The target was a SUKH-3 domain containing protein from Streptomycetaceae.

Target sequence: MTREGRALPDGWTVDRLRAHSGDTRAVALCPDRLVYVEDGSGGDPEPLHPSYVLAFGELCLVDHDGEWYMGSLRDDGSVACWASYGSDLAEAIRSL

Starting antibody Fv, numbered sequentially along each chain: VH: QVQLVESGGGLIQPGGSLRLSCAVSGFPLPRFHNTWVRQAPGKGLEWVSVIKLMDKMYYADSVVGRFTISRDNSKNTLYLQMNSLRAEDTAVYYCASYEPVQGAGGKEVYWGQGTLVTVSS VL: DIQMTQSPSTLSASVGDRVTITCRASQSIDNELAWYQQKPGKAPKLLIYDASNLASGVPSRFSGSGSGTEFTLTISSLQPDDFATYYCQQFYLGYEYTFGQGTKVDIK

Predicted complex (target, then binder):
């Protein structure tokens, strides 16, 4: 695994992401970006430190503690997460 | 407070068209799986259609080709365009929104109170 | 298409009885099944999600079990508020959200 590459989970390729999602622009993004859980209370959001950030248009799946989170890709490049989908990426993609 | 309010039901002749609306407050529709479910008088629940987070749309066999689900994100409103209506489409129509979890279900499901569509000569 | 068959269609029970309702899928749906309660003139209410998880605010006398093709909703001690019609719903892979035909629970 290289740090300059588009990191993907074991067994996944960009072509597989696109086939499973039906989104021909699906892509892996660099995980070195601000990723956090949305907090409606106005406090500082808790940051996540994902190994993978997978984009399907403006929607993202990111990993955290063995679970996949759904979030929105913001204009500043950050990802704001608002749902979690469990541990199976194929099932998380089917939930899109 | 979450609220879903259906409207647009009424009496229509066979072959006619109606558009149902479901106005939603309390959560953003694009973050949920949004469905229409119908119930004919004295009968059970029948799923009609879904629009998912990536705008993938699926339909029950009984309505495919005649009904179209859509969503207007600026108004936070779900629609069902019903064309070529038949007597068997007579039902109370509910909108129901599923808070996403793995496997396309939801640990919360919010329902409207329904709008009646009657298709009769 | 995945078909969902509930049994029984109707049952009569007394307050305090243990009530069991079964739902069968025409193919495996893993645990992607929900149970709903509906009273006349009202929208359905979610009871159980993903076959066995109790929905928020639902009394603990309700429970769900099963996986694959056979699923059960159990009410451990029937209460007056539980006389209603119950539906299972599958959402396997998110292509269809098919309901069973319903089970009406009447007071004996």
């Amino acid at each position: 695994m290289t740090r300059e590459g588009r990191a993907l989970p074991d067994g996944w390729t960009v072509d597989r992401l696109r086939a499973h999602s039906g989104d021909t622009r699906a892509v892996a993004l660099c995980p070195d970006r601000l990723v956090y859980v949305e907090d409606g209370s106005g406090g500082d959001p808790e940051p996540l430190h994902p190994s993978y950030v997978l984009a399907f248009g403006e929607l993202c799946l990111v990993d955290h503690d063995g679970e996949w989170y759904m979030g929105s890709l913001r204009d500043d490049g950050s990802v704001a997460c608002w749902a979690s989908y469990g541990s199976d990426l194929a099932e998380a993609i089917r939930s899109l | 407070q979450v609220q879903l309010v259906e409207s647009g039901g009424g009496l229509i002749q066979p072959g006619g068209s109606l558009r149902l609306s479901c106005a939603v407050s309390g959560f953003p529709l694009p973050r949920f799986h949004n469905t229409w479910v119908r119930q004919a008088p004295g009968k059970g629940l029948e799923w009609v259609s879904v629009i998912k987070l990536m705008d993938k749309m699926y339909y029950a066999d009984s309505v495919v080709g005649r009904f179209t689900i859509s969503r207007d994100n600026s108004k936070n409103t779900l629609y069902l365009q019903m064309n070529s209506l038949r007597a068997e489409d007579t039902a109370v129509y509910y909108c129901a929104s599923y808070e996403p979890v793995q496997g396309a279900g939801g640990k919360e499901v919010y329902w409207g109170q329904g709008t009646l569509v009657t298709v009769s000569s | 298409d995945i078909q969902m068959t509930q049994s029984p269609s109707t049952l009569s029970a007394s307050v305090g009885d243990r009530v069991t309702i079964t739902c069968r899928a025409s193919q495996s749906i893993d645990n992607e099944l929900a149970w709903y309660q509906q009273k006349p003139g009202k929208a359905p209410k979610l009871l159980i999600y993903d076959a066995s998880n109790l929905a928020s605010g639902v009394p603990s006398r309700f429970s769900g079990s099963g996986s694959g093709t056979e699923f059960t909703l159990t009410i451990s001690s029937l209460q007056p508020d539980d006389f209603a019609t119950y539906y299972c719903q599958q959402f396997y892979l998110g292509y269809e959200y098919t309901f069973g035909q319903g089970t009406k629970v009447d007071i004996k």

All structures and binding effects described here were predicted by computation, not measured.

The first step was heavy R31L/L53N. Heavy R31, in CDR-H1, formed a salt bridge with target E38 and lay against W82, while heavy L53, in CDR-H2, touched target L96. Predicted binding was reduced, and the starting design remained the running best. The variant could not be placed reliably on the target. Losing a charge pair and making a hydrophobic contact polar could each have contributed.

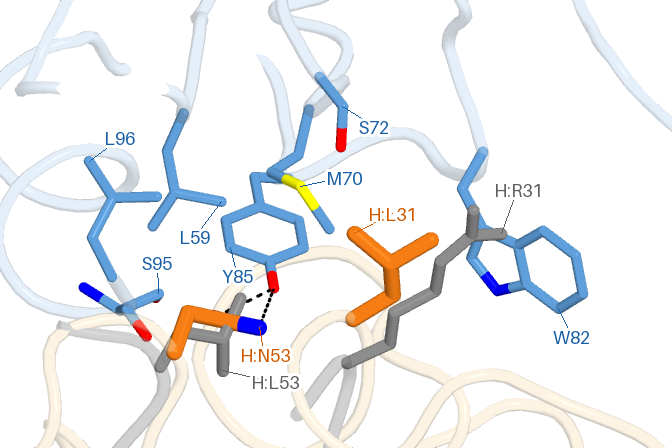
Heavy R31L/L53N near target M70, W82 and L96, with old side chains in gray, new ones in orange and target residues in blue. Dashes in these pictures mark polar contacts in a single prediction; only those that persist from model to model count as bonds in the text.

Heavy P100H replaced a CDR-H3 proline that rested against target Y85. Predicted affinity increased, and the variant became the running best. The histidine kept the Y85 contact, and heavy K52 gained one with target S95. Removing proline frees the backbone and restores an amide hydrogen, which may have let the loop settle more favorably.

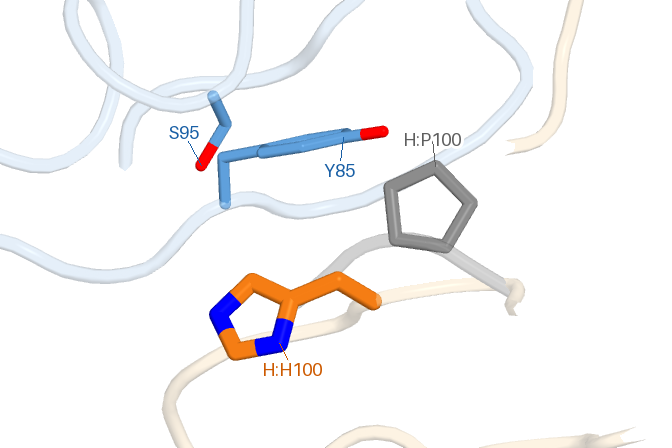
Heavy P100H with target Y85 and S95.

Heavy V101N/Q102M altered the next two loop positions. In the running best, heavy V101 grazed target A83 and S84, and heavy Q102 shared a backbone-to-backbone hydrogen bond with S84. Predicted binding was essentially unchanged, and the pair was not kept. The asparagine made the same faint contacts as valine, while the methionine only brushed S84. Neither side chain appeared to find much to grip.

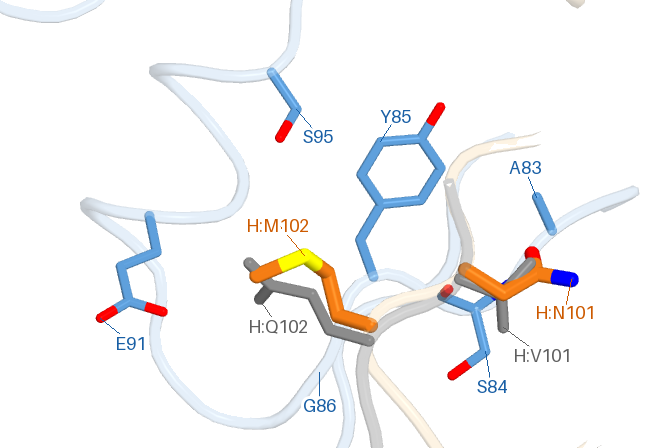
Heavy V101N/Q102M with target A83, S84, Y85 and E91.

The next step, heavy R31H/K56R, changed the arginine paired with target E38 and a CDR-H2 lysine that donated a hydrogen bond to the backbone of target S21. Computed binding went down. The histidine touched and hydrogen-bonded to target W82 but lacked the salt bridge, and heavy R56 bonded to the backbones of both S21 and L96. The added hydrogen bonds may not have repaid the lost charge pair, although the two substitutions were not separated.

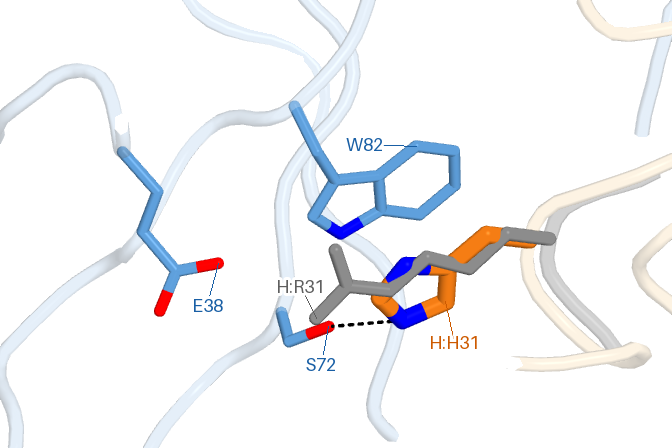
Heavy R31H with target E38, S72 and W82.

In heavy L53M/E99D, the leucine had been lying against target M70 and L96, whereas the CDR-H3 glutamate had no lasting target contact. The combination was predicted to be harmful. The methionine kept M70 but exchanged L96 for W82, and the aspartate still made no stable contact. Either the loss of leucine's fit against L96 or an effect of the shorter acid on loop shape could have been responsible.

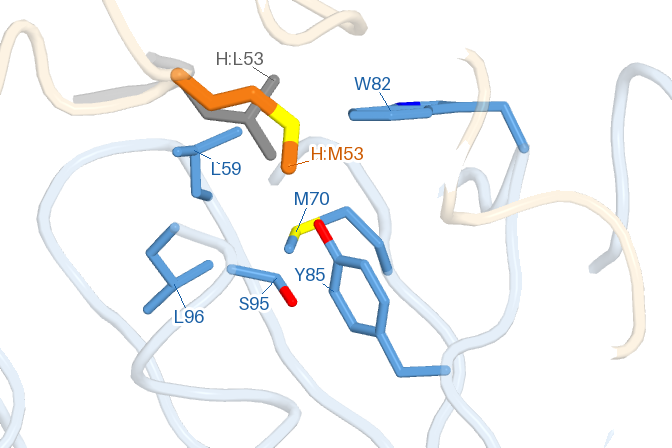
Heavy L53M with target M70, W82 and L96.

Heavy R31K, made alone, exchanged one basic residue for another at the position touching target E38 and W82. Predicted affinity decreased, so arginine stayed. Lysine retained both the salt bridge and the W82 contact, leaving no obvious explanation. Arginine's flat guanidinium group may simply have suited a site beside a carboxylate and an indole ring better.

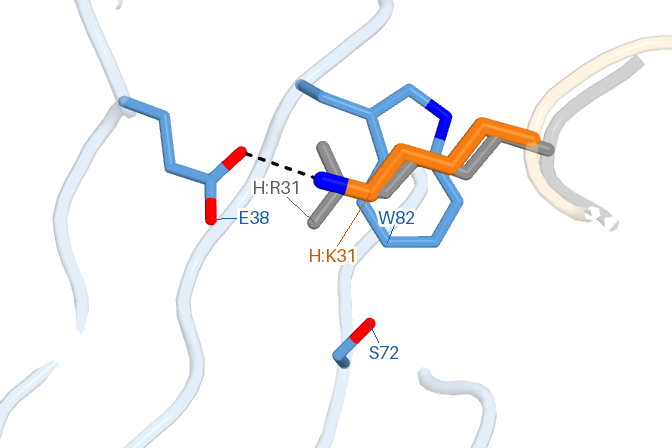
Heavy R31K with target E38, S72 and W82.

Heavy K52T/L53Y changed adjacent CDR-H2 residues. The lysine hydrogen-bonded to the backbone of target R94 and lay along S95 and L96, and the leucine touched M70 and L96. Computed binding went down sharply, and no dependable binding arrangement emerged. Threonine was probably too short to replace the lysine's hydrogen bond, and tyrosine may have crowded the leucine's site.

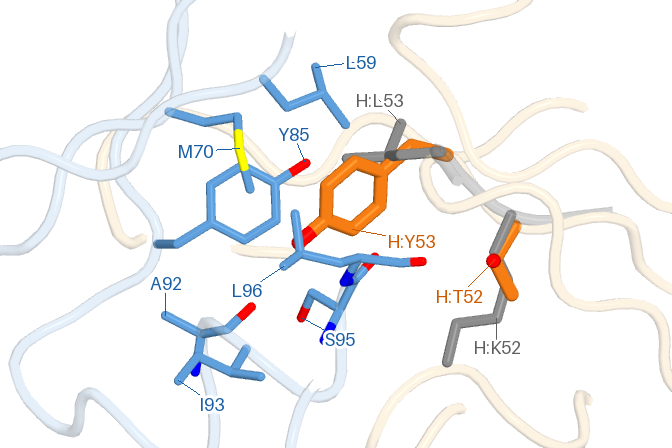
Heavy K52T/L53Y laid onto the earlier design's pose, with target M70, S95 and L96.

Heavy R31Q was then combined with light L93R. The heavy arginine contacted target E38 and W82, and the light leucine, in CDR-L3, leaned on target R94. Predicted binding was reduced. Glutamine kept W82 but lost the salt bridge, while light R93 placed its positive charge against that of R94. Heavy L53 gained a contact with target Y85, but an attraction removed and a repulsion added plausibly outweighed it.

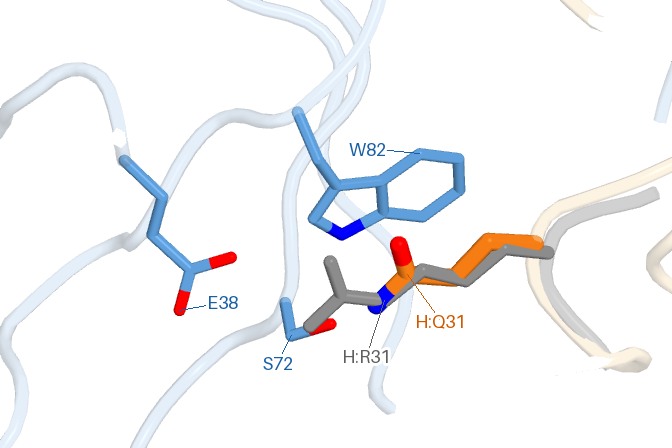
Heavy R31Q with target E38, S72 and W82.

Heavy V101T put a hydroxyl in place of one methyl group on the valine that skimmed target A83 and S84. The substitution was predicted to be harmless but brought no clear gain, and valine was retained. Threonine made only a glancing contact with S84. Together with the earlier asparagine variant, this suggested that the side chain here contributed little.

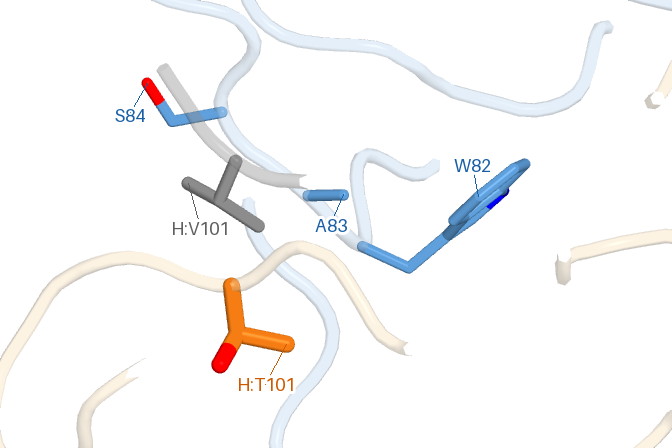
Heavy V101T with target W82, A83 and S84, the old binder laid onto the new pose.

Heavy K56L/V101T repeated that substitution and also replaced the lysine bonded to the backbone of target S21. Predicted affinity decreased. Neither new residue held a target contact, and heavy K52 lost its contact with S95. Light E32 gained a salt bridge with target R94 and light D30 was no longer close to target E91, yet the pair still fell short. Because V101T alone had been neutral, the likely cause was K56L, whose side chain cannot donate a hydrogen bond.

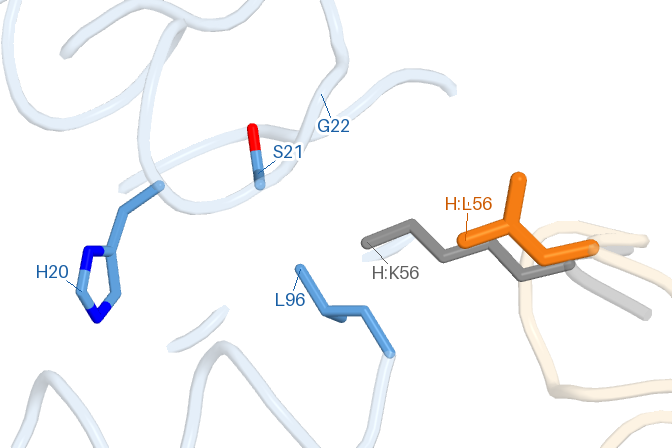
Heavy K56L with target H20, S21, G22 and L96.

Heavy R31K/Q102I changed the arginine at target E38 and W82 along with the glutamine whose backbone bonded to target S84. Predicted binding was improved, and both substitutions entered the running best. Heavy K31 kept the arginine's contacts. Heavy I102 nestled among target V37, Y69, C81, W82, A83 and S84, and heavy H100 now made a backbone-to-backbone hydrogen bond with S84.

Since R31K alone had been unfavorable, the gain most likely came from the isoleucine filling a largely hydrophobic patch. Methionine, tried alongside V101N, had not engaged this patch, so a compact, branched shape may have mattered as well as hydrophobicity.

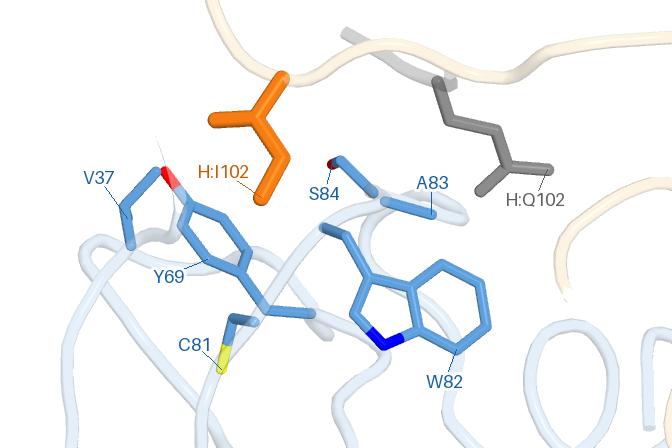
Heavy Q102I with target V37, Y69, C81, W82, A83 and S84, the old binder laid onto the new pose.

The following step joined heavy L53V to light L93Y. The heavy leucine now touched target M70, W82 and L96, and the light leucine touched R94. Computed binding went down. Valine reached target L59 and kept M70 and W82, but lost L96. The tyrosine spread across target Y85, R94 and S95, and heavy M54 also gained L59. These wider contacts did not help overall. As with L53M, the loss of L96 was a possible cause, though it was not isolated.

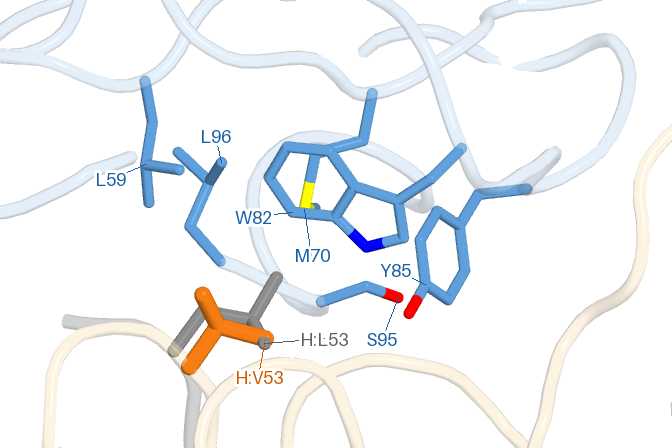
Heavy L53V with target L59, M70, W82 and L96.

Heavy K31Y/L53P replaced the lysine paired with target E38 and the leucine set against M70, W82 and L96. The pair was predicted to be very harmful. The tyrosine touched target L59, M70, S72 and W82 with no salt bridge, and the proline touched L59, M70 and L96. The binder shifted: heavy P28 met W82, while heavy H100 lost Y85 and heavy I102 lost V37 and C81. A bulky ring in place of the charge, a constrained CDR-H2 backbone, or both may have pulled CDR-H3 partly out of its site.

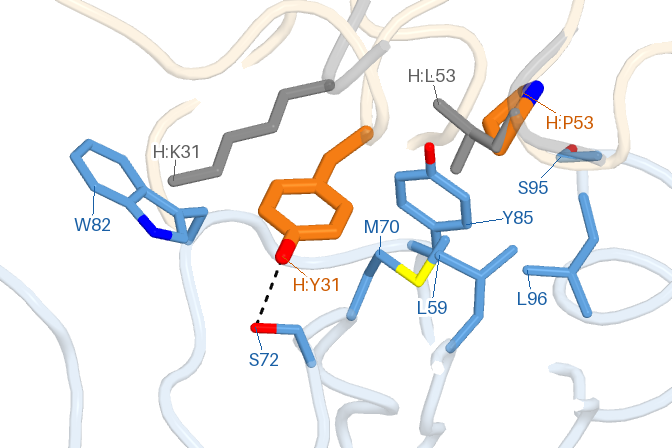
Heavy K31Y/L53P with target L59, M70, S72, W82 and L96.

Heavy D55G/G103Y involved a CDR-H2 aspartate and a CDR-H3 glycine, neither of which had a persistent target contact in the running best. Predicted affinity increased, and both were carried forward. Heavy G55 remained out of contact, while heavy Y103 lay against target loop residues D39 and G40. Heavy K31 added a backbone hydrogen bond to W82, and heavy E99 now touched A83 and hydrogen-bonded to Y85. Heavy L53 gave up W82, and heavy H100 gave up Y85.

The tyrosine plausibly extended the interface, but the glycine could also have helped by easing a turn or removing negative charge near an acidic target.

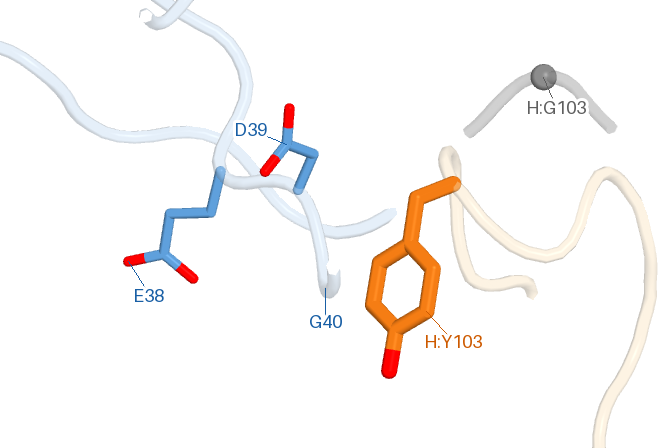
Heavy G103Y with target E38, D39 and G40, the old binder laid onto the new pose.

Light L93E/G94S changed a leucine that by now only grazed target R94 and a glycine that made no regular contact. Predicted binding was about the same, and the running best stood. The glutamate formed no salt bridge with R94, although the serine came to rest against it. An opposite charge nearby evidently did not guarantee an ion pair at this edge of the interface.

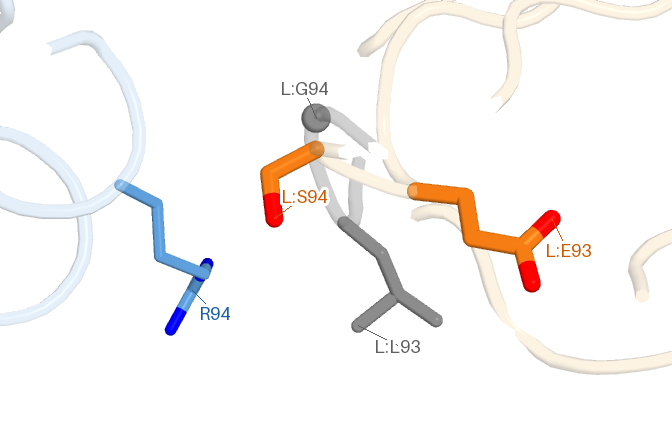
Light L93E/G94S with target R94.

Heavy H100V replaced the histidine whose backbone was hydrogen-bonded to that of target S84. Predicted binding was greatly reduced, and the variant had no trustworthy placement on the target. Valine could in principle make the same bond, so the contacts alone did not explain the loss. Branching close to the backbone may have disturbed the loop conformation that presented heavy I102 and Y103.

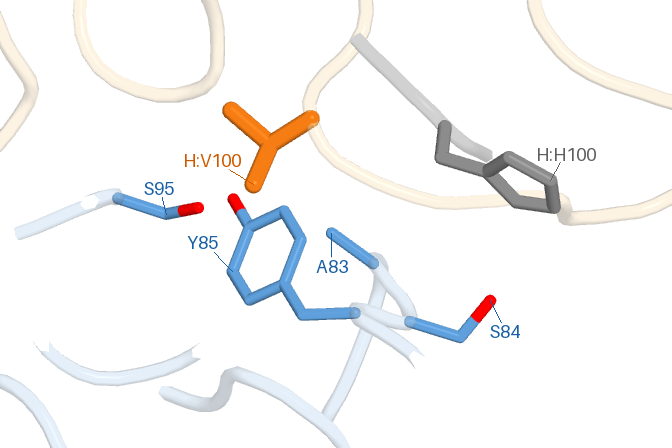
Heavy H100V laid onto the earlier design's pose, with target A83, S84, Y85 and S95.

The best design overall carried heavy R31K/D55G/P100H/Q102I/G103Y with the original light chain. Its predicted binding was far better than that of the starting design, and its interface was modelled with confidence.

Final sequence: VH: QVQLVESGGGLIQPGGSLRLSCAVSGFPLPKFHNTWVRQAPGKGLEWVSVIKLMGKMYYADSVVGRFTISRDNSKNTLYLQMNSLRAEDTAVYYCASYEHVIYAGGKEVYWGQGTLVTVSS VL: DIQMTQSPSTLSASVGDRVTITCRASQSIDNELAWYQQKPGKAPKLLIYDASNLASGVPSRFSGSGSGTEFTLTISSLQPDDFATYYCQQFYLGYEYTFGQGTKVDIK

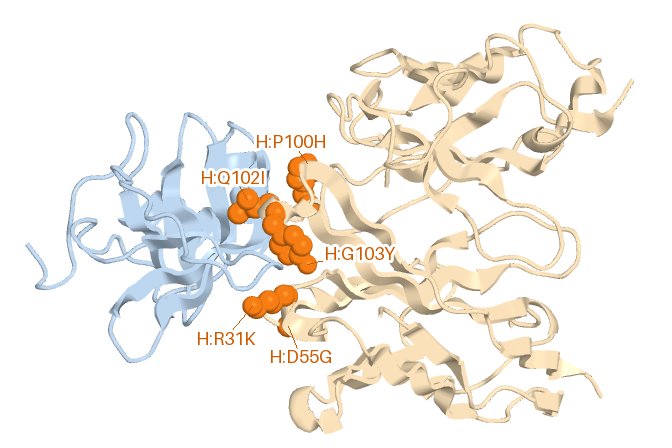
The final complex, with the target in pale blue, the binder in pale orange and side chains that differ from the start as orange spheres.

The predictions favored a binder whose CDR-H3 followed the target strand from C81 to Y85. This meant histidine rather than proline or valine at heavy 100, with a backbone bond to S84, and a branched hydrophobic isoleucine at heavy 102, set against V37, Y69 and W82. Tyrosine at heavy 103, over target D39 and G40, was favored together with glycine at heavy 55. Heavy E99 supplied a hydrogen bond to Y85, while heavy 101 tolerated small polar residues.

Around that core, the predictions favored a positive charge at heavy 31 for target E38, with arginine ahead of lysine in the one direct comparison. They also favored lysines at heavy 52 and 56, reaching the backbones of target R94 and S21, and leucine at heavy 53 against M70 and L96. Every variant that replaced these CDR-H2 residues or gave up the E38 salt bridge had lower predicted binding, though always alongside a second substitution. Those changes, and a positive charge facing target R94, were the ones to avoid. The light-chain substitutions brought no computed gain, and the like charges of light D30 and E32 near target E91 remained an untested opportunity.